Scientist: Which surface does this 74-residue minibinder cover on the single-stranded DNA-binding protein of Francisella sp. SYW-9?

Target: MSTLNRLTLIGRLGQDPEVKTTEKGLKIANFSIATNGGSKDNPTTTWHRLTVFDKSAEFVEQYYHKGDLVLVDGELENRAYNDKDGNKKYQLQIKVRRTQPLSSARSTNNSDNIPTMEDLNTVDDIAY

Starting binder: SPLNRFAARLARLSLRDARRFIEEMERRVERRRRAGGGVSPARIRRAERTLRALREMSDERLRAFQAFLRAMAQ

In silico complex, binder last:
């Protein structure tokens, strides 16, 4: 049986993407998104670290900003690194295969925003 | 509580049926607007803007929104 390593997330950026270029000219963008979970009585927030390469890195550098709602489709990786004390640590991250903007926190155009739950409640109240 | 009736149905439909459902809801809101009867014009306009935003989403954005609603229903 082949294995499967895929996930899809919708979440909001916590900070603008950090972008770097390697010595070989590869552009790499890193950012985190938050997803909400848990229950009404015990809500939780989960932060996901994302890595994007090449043309996708250029796109997110230019268009992704703190607070934006985005879709991510990618693969989970557990990346090893050494901390400042030399200890081996692991950081879960997601290698992004595809991402797209869904809503901008800075948008002044209502057609760019994802409907809120209050918006959906208004439709429900009027149409039913 | 989980999603309201509109959101719950939107979340579970195929993309094609979701498009038809949004159009049907636009017609219901229009009928409600023309009938009058004490409904706030501001709330009517909010419902119209919301349905327009959903209608104008690309297929990929609407799929993502449906997935978001399904996640919220859990």
């Amino acid at each position: 049986m082949s294995t499967l390593n895929r996930l899809t997330l919708i979440g909001r950026l916590g900070q603008d993407p950090e972008v770097k270029t390697t010595e070989k000219g590869l552009k790499i963008a890193n950012f985190s998104i938050a997803t909400n979970g848990g229950s009404k009585d015990n809500p939780t927030t989960t932060w996901h670290r994302l890595t994007v390469f090449d043309k996708s890195a250029e796109f997110v550098e230019q268009y992704y900003h703190k607070g934006d709602l985005v879709l991510v489709d990618g693969e989970l990786e557990n990346r090893a690194y050494n901390d400042k004390d030399g200890n081996k640590k692991y950081q879960l991250q997601i290698k992004v295969r595809r991402t797209q903007p869904l809503s901008s926190a800075r948008s002044t155009n209502n057609s760019d925003n994802i409907p809120t739950m209050e918006d959906l409640n208004t439709v429900d109240d009027i149409a039913y | 509580s989980p999603l309201n009736r509109f959101a719950a149905r939107l979340a579970r439909l195929s993309l094609r049926d979701a498009r038809r459902f949004i159009e049907e809801m636009e017609r219901r809101v229009e009928r409600r607007r023309r009938a009058g009867g004490g409904v706030s014009p501001a709330r009517i306009r909010r419902a119209e803007r919301t349905l327009r935003a959903l209608r104008e989403m690309s297929d990929e954005r609407l799929r993502a929104f449906q997935a978001f609603l399904r996640a919220m229903a859990q």

Colleague: Mostly the target's C-terminal stretch, where a helix mixes acidic and hydrophobic side chains, along with the preceding loop and a patch on nearby strands. Every structure here, and every gain, loss or unchanged result, is a computational estimate rather than a measurement.

Scientist: The first trial is F6→Y. The binder's F6 rests against target L120, V123 and D124. What happens?

Colleague: The variant is a far poorer predicted binder, and cannot be placed reliably on the target. The added hydroxyl may be hard to accommodate beside hydrophobic side chains.

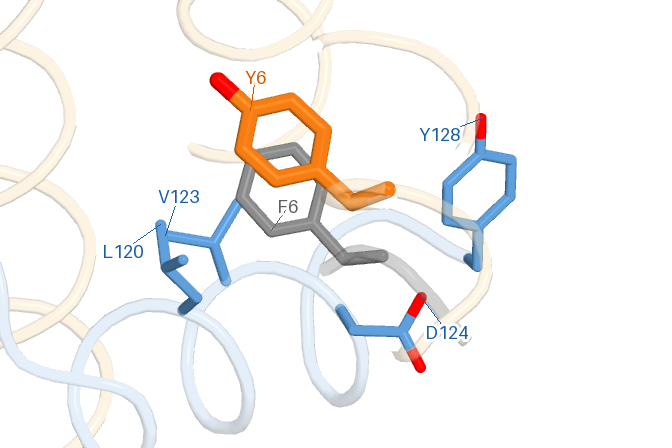
F6→Y, with the old side chain gray, the new one orange, and target L120, V123, D124 and Y128 blue. Here and below, any dashes link polar atoms that lie close in one sampled model; the text goes by what most predictions agree on, which may be fewer bonds.

Scientist: What about I44→A + F68→P? Binder I44 touches target I126, and F68 touches target I10.

Colleague: Predicted binding is about unchanged, so the starting design stays. A44 hardly reaches I126, while P68 meets target Q62 and its neighbours meet target Y63 and F59. A shifted pose may offset the lost packing.

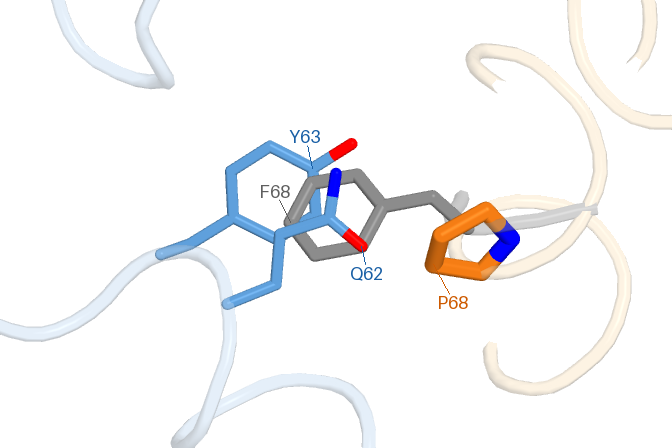
F68→P near target Q62 and Y63, with the old binder overlaid on the new pose.

Scientist: And F65→L? That ring in binder helix 4 lies against target I114, P115 and L120.

Colleague: It makes little predicted difference and is not kept. Leucine only grazes I114, but binder M57 now reaches I114 and binder L69 reaches L120, perhaps compensating.

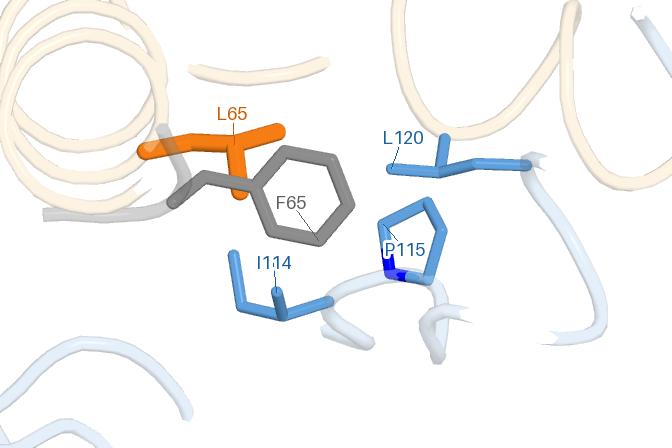
F65→L beside target I114, P115 and L120.

Scientist: How does L54→V + F68→Y fare? The old residues touch target P115 and I10, respectively.

Colleague: The pair is predicted to boost binding, giving a new best design so far to build on. V54 scarcely meets P115, while Y68 spans target I10, L69 and I114. Bridging the strands and loop may help, though neither substitution is tested alone.

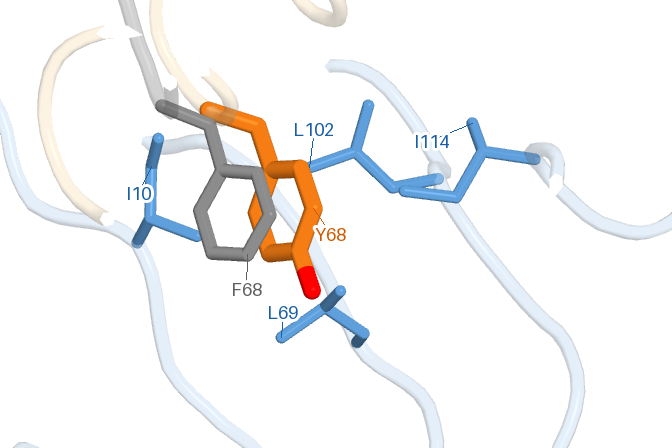
F68→Y among target I10, L69, L102 and I114.

Scientist: Take A64→E. The binder's alanine sits against target L71 and Q100.

Colleague: This is a poorer predicted binder than the best design so far. E64 finds no stable partner, and binder R61 loses hydrogen bonds to the backbone of target P101 and L102. A longer, charged side chain probably fits badly so near a leucine.

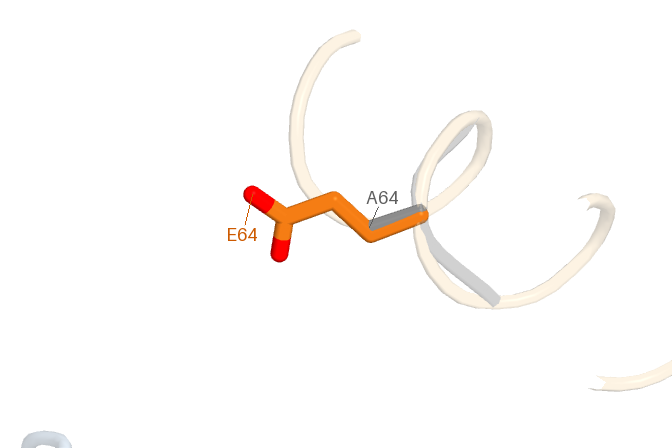
A64→E, with the old binder overlaid on the new pose and no target residue near enough to draw.

Scientist: What of R46→Y + F65→Y? Binder R46 forms salt bridges with target E118 and D119 and touches T122, while F65 covers target I114, P115 and L120.

Colleague: Together they are predicted to diminish binding sharply. Y46 keeps only T122, and Y65 gives up L120 while hydrogen bonding to the P115 backbone. Losing charge pairing with the acidic helix is a plausible cost, but either substitution could contribute.

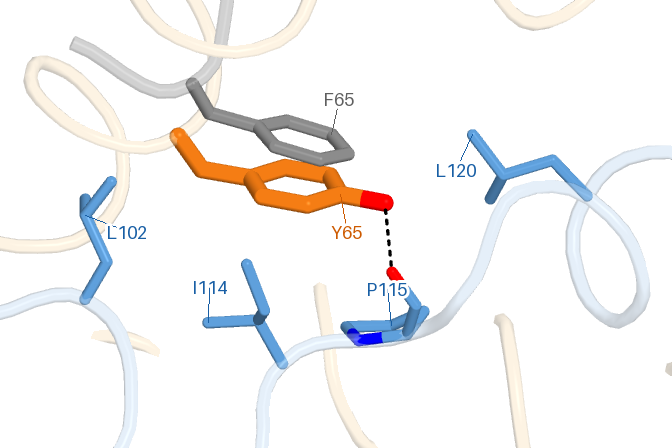
F65→Y beside target L102, I114, P115 and L120.

Scientist: And M25→I + R61→Q? Binder M25 brushes target A127 and Y128, and R61 hydrogen bonds to the target backbone at P101, L102 and D112.

Colleague: That gives a poorer predicted binder. I25 settles against A127, but Q61 has no lasting contact. Glutamine probably lacks the reach to replace arginine among those carbonyls, though its effect is not isolated.

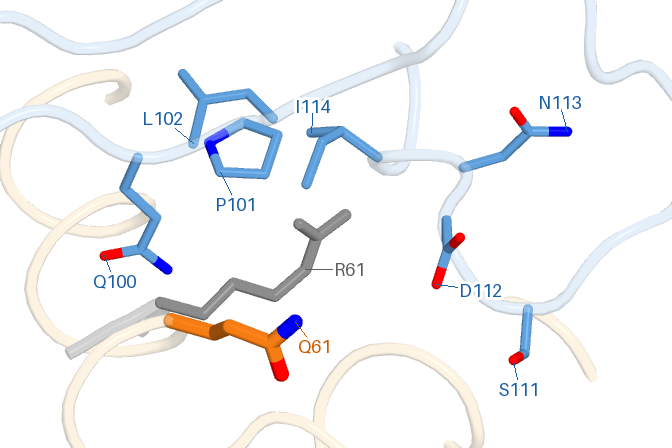
R61→Q near target Q100 to L102 and S111 to I114.

Scientist: Consider R46→D + T50→R. Binder R46 pairs with target E118 and D119, and T50 touches target P115, D119 and V123.

Colleague: The result is a much poorer predicted binder, with no dependable pose. Aspartate may repel the target's acids, and arginine may crowd the threonine's site.

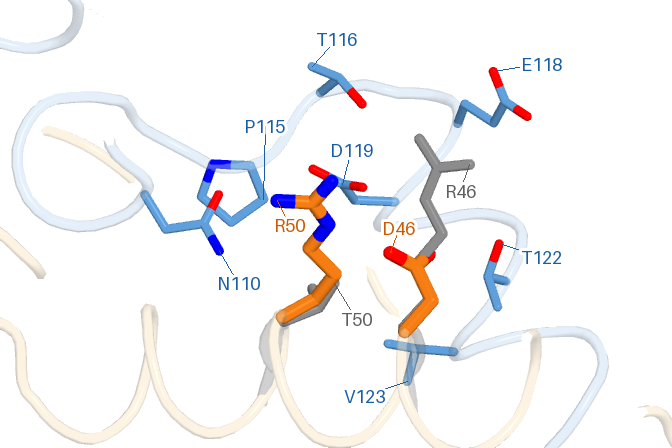
R46→D + T50→R overlaid on the earlier design's pose, near target P115, E118, D119, T122 and V123.

Scientist: What does R5→L do? Binder R5 leans on target Y128 and hydrogen bonds through its backbone to target D124.

Colleague: Predicted binding stays about level, and arginine is retained. Leucine preserves both interactions, suggesting that the charge matters little here.

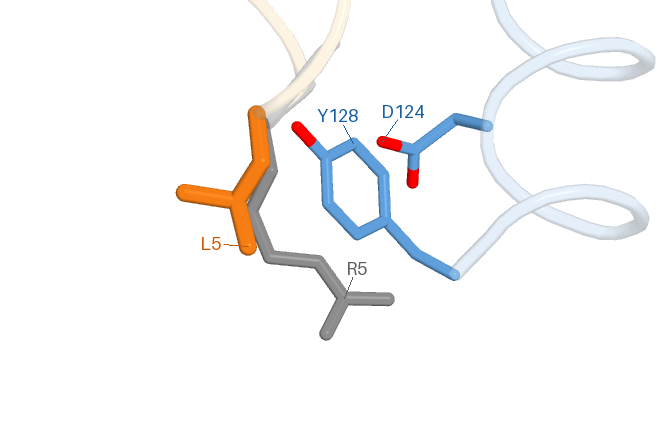
R5→L beside target D124 and Y128.

Scientist: How about L51→F + A53→Q, in binder helix 3? L51 touches target V123, and A53 has no consistent partner.

Colleague: This is a better predicted binder, and both substitutions carry forward. F51 stays on V123. Q53 hydrogen bonds to the backbone of target N110 and N113 and rests against N110 and P115. That new anchorage may explain the gain, although the larger ring could also help.

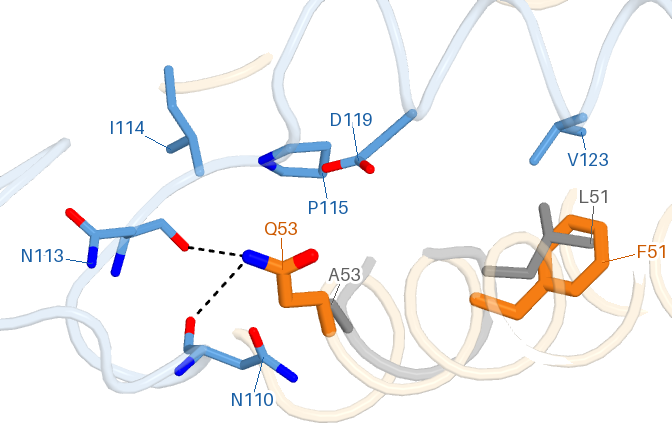
L51→F + A53→Q near target N110, N113, P115 and V123.

Scientist: And R49→H + M57→A? Binder R49 just skims target N110, as M57 does target I114 and P115.

Colleague: They are predicted to diminish binding greatly. H49 lies against N110, A57 has no stable contact, and binder M72 loses target M117. These modest changes don't explain so large a drop.

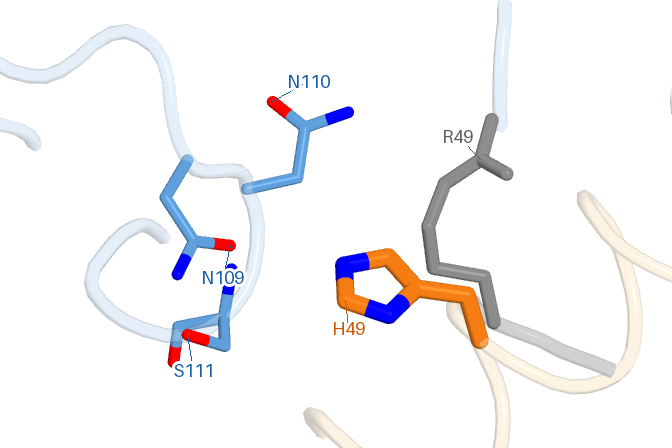
R49→H beside target N109, N110 and S111.

Scientist: What follows from F6→H + E60→N? Binder F6 sits on target L120, V123 and D124, and E60 forms a salt bridge with target R98.

Colleague: A poorer predicted binder. H6 leaves L120, touches target A127 and Y128, and adds a hydrogen bond to D124. N60 loses the salt bridge and only brushes target Q100. Reduced hydrophobic packing, lost charge pairing or both may be responsible.

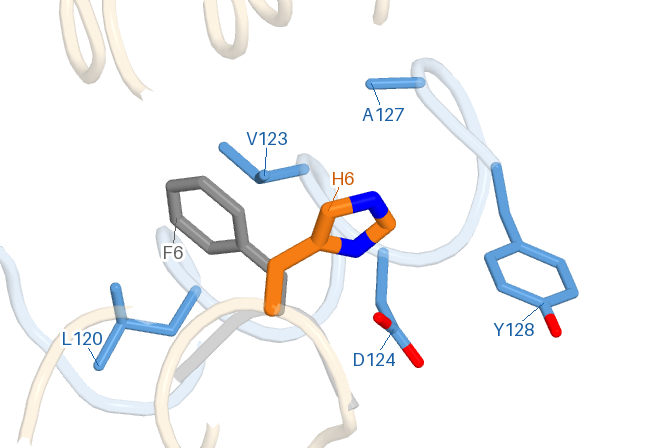
F6→H among target L120, V123, D124, A127 and Y128.

Scientist: What about T50→I? The binder's threonine lies against target P115, D119 and V123.

Colleague: It is predicted to boost binding and joins the best design so far. I50 touches the same residues. Isoleucine keeps threonine's branched shape while replacing the hydroxyl with hydrocarbon, which probably suits the proline and valine better.

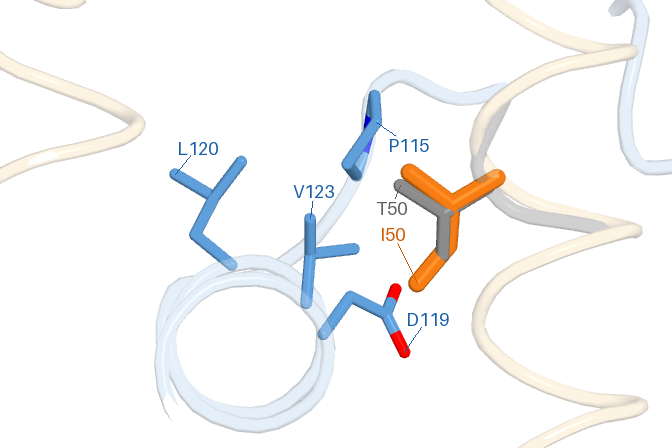
T50→I among target P115, D119, L120 and V123.

Scientist: Take A64→L + F65→L. Binder A64 now meets target L71, Q100 and L102, and F65 meets target I114 and P115.

Colleague: That variant is a far poorer predicted binder. L64 loses L71, and L65 loses I114. Since F65→L alone is neutral in the starting design, bulk at position 64 is the likelier cause, though the surrounding binder has changed.

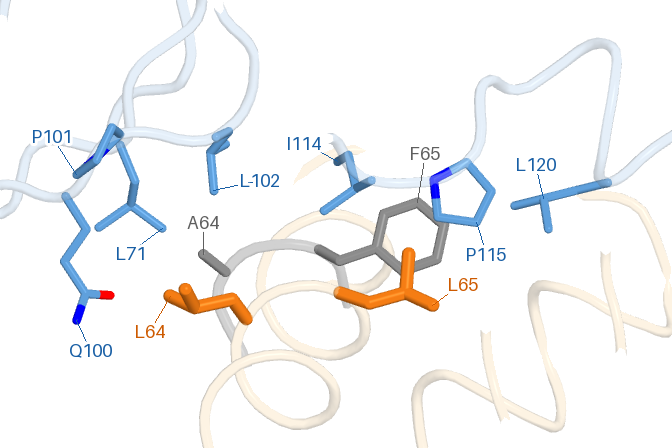
A64→L + F65→L near target L71, Q100, L102, I114 and P115.

Scientist: And E60→M + F65→M? Here binder E60 hydrogen bonds to target Q100, with F65 still on target I114 and P115.

Colleague: The combination is predicted to diminish binding markedly. M65 keeps the ring's partners and adds target L120, but M60 holds nothing steadily, and binder A64 loses target L71. A looser hold on the strands may be the cost, though it can't be assigned to either substitution.

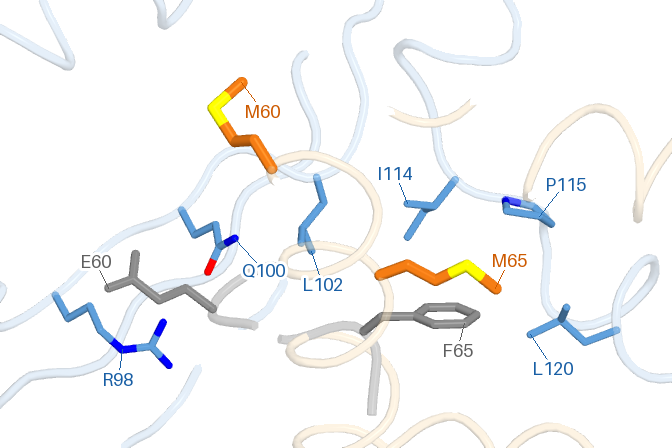
E60→M + F65→M near target R98, Q100, I114, P115 and L120.

Scientist: How does F6→Y + R32→L do? Binder F6 contacts target L120, V123 and D124, while R32 touches target I126 and hydrogen bonds to its backbone.

Colleague: It is a much poorer predicted binder. Y6 keeps its backbone bond to D124 but packs only against L120, and L32 touches I126 without the hydrogen bond. This fits the earlier result for tyrosine alone, although L32 may add to the loss.

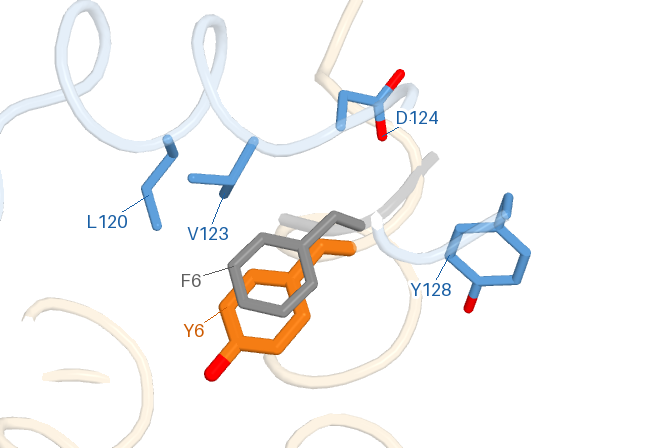
F6→Y beside target L120, V123, D124 and Y128.

Scientist: Consider L3→W + E60→D. Binder L3 grazes target M117, and E60 bonds to target Q100.

Colleague: These are predicted to diminish binding steeply. W3 rests on M117, but D60 loses Q100 and hardly reaches target Q62, while binder N4 loses its hydrogen bond to target N121. Aspartate may be too short, or tryptophan may displace its neighbours.

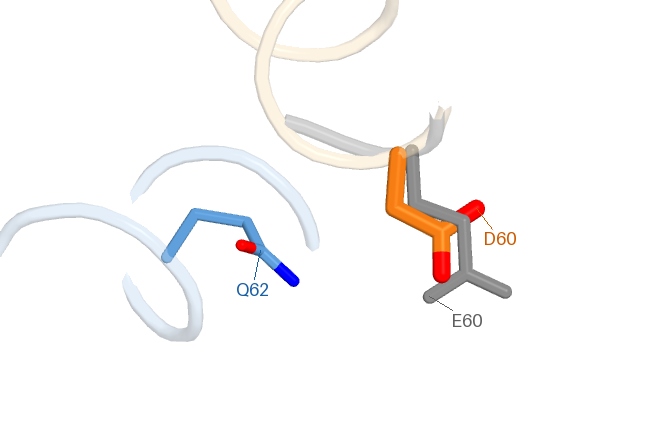
E60→D near target Q62, with the old binder overlaid on the new pose.

Scientist: What of Q53→N? The binder's glutamine touches target N110 and bonds to the backbone there and at N113.

Colleague: Asparagine makes it a far poorer predicted binder. The N113 bond survives, but contact with N110 is gone. With one less methylene, the amide probably cannot span both sites.

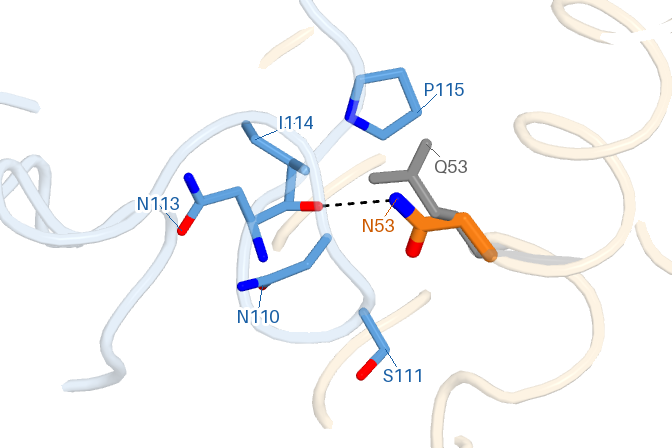
Q53→N near target N110, S111, N113, I114 and P115.

Scientist: And N4→F + F51→A? Binder N4 hydrogen bonds to target N121 and the L120 backbone and touches D124, while F51 rests on target V123.

Colleague: The pair is predicted to diminish binding severely. F4 lies against target M117 and N121 and bonds through its backbone to N121 and D124, while A51 scarcely reaches V123. Losing the amide's bonds, the ring's bulk or both could account for it.

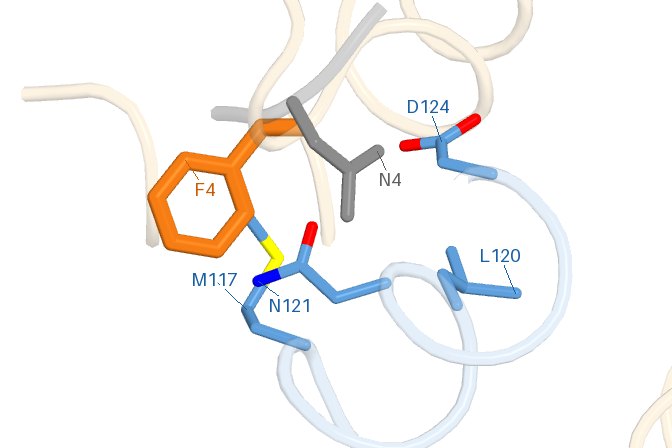
N4→F beside target M117, L120, N121 and D124.

Scientist: Which design is best overall?

Colleague: The one carrying T50→I + L51→F + A53→Q + L54→V + F68→Y. It is a far better predicted binder than the start, with a confidently modelled interface.

Final binder: SPLNRFAARLARLSLRDARRFIEEMERRVERRRRAGGGVSPARIRRAERIFRQVREMSDERLRAFQAYLRAMAQ

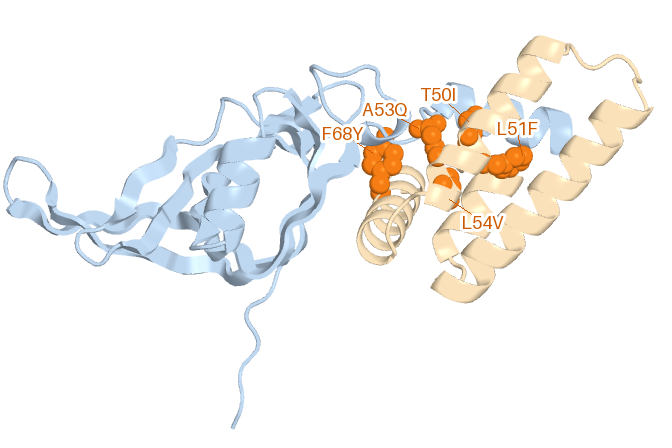
The final complex, with the target pale blue, the binder pale orange and the substituted side chains as orange spheres.

Scientist: So what does this target want from a binder?

Colleague: The predictions favor hydrophobic side chains along the target's P115, L120 and V123, supplied by binder F6, I50 and F51, with positive R43 and R46 facing the acids of the target's helix. They favor long polar side chains where reach seems to matter: binder Q53 and R61 for the target backbone, and E60 for target Q100. Against the strands and loop, they favor a small A64 beside aromatic F65 and Y68, although position 65 tolerates leucine in the starting design. Support for R46, F51, E60, R61 and Y68 comes from paired substitutions, and for R43 from contacts alone.

They argue against tyrosine at binder position 6, glutamate or probably other bulk at 64, and a shorter amide at 53. Less certainly, they also discourage removing the positive charge at 46 or shortening the side chains at 60 and 61.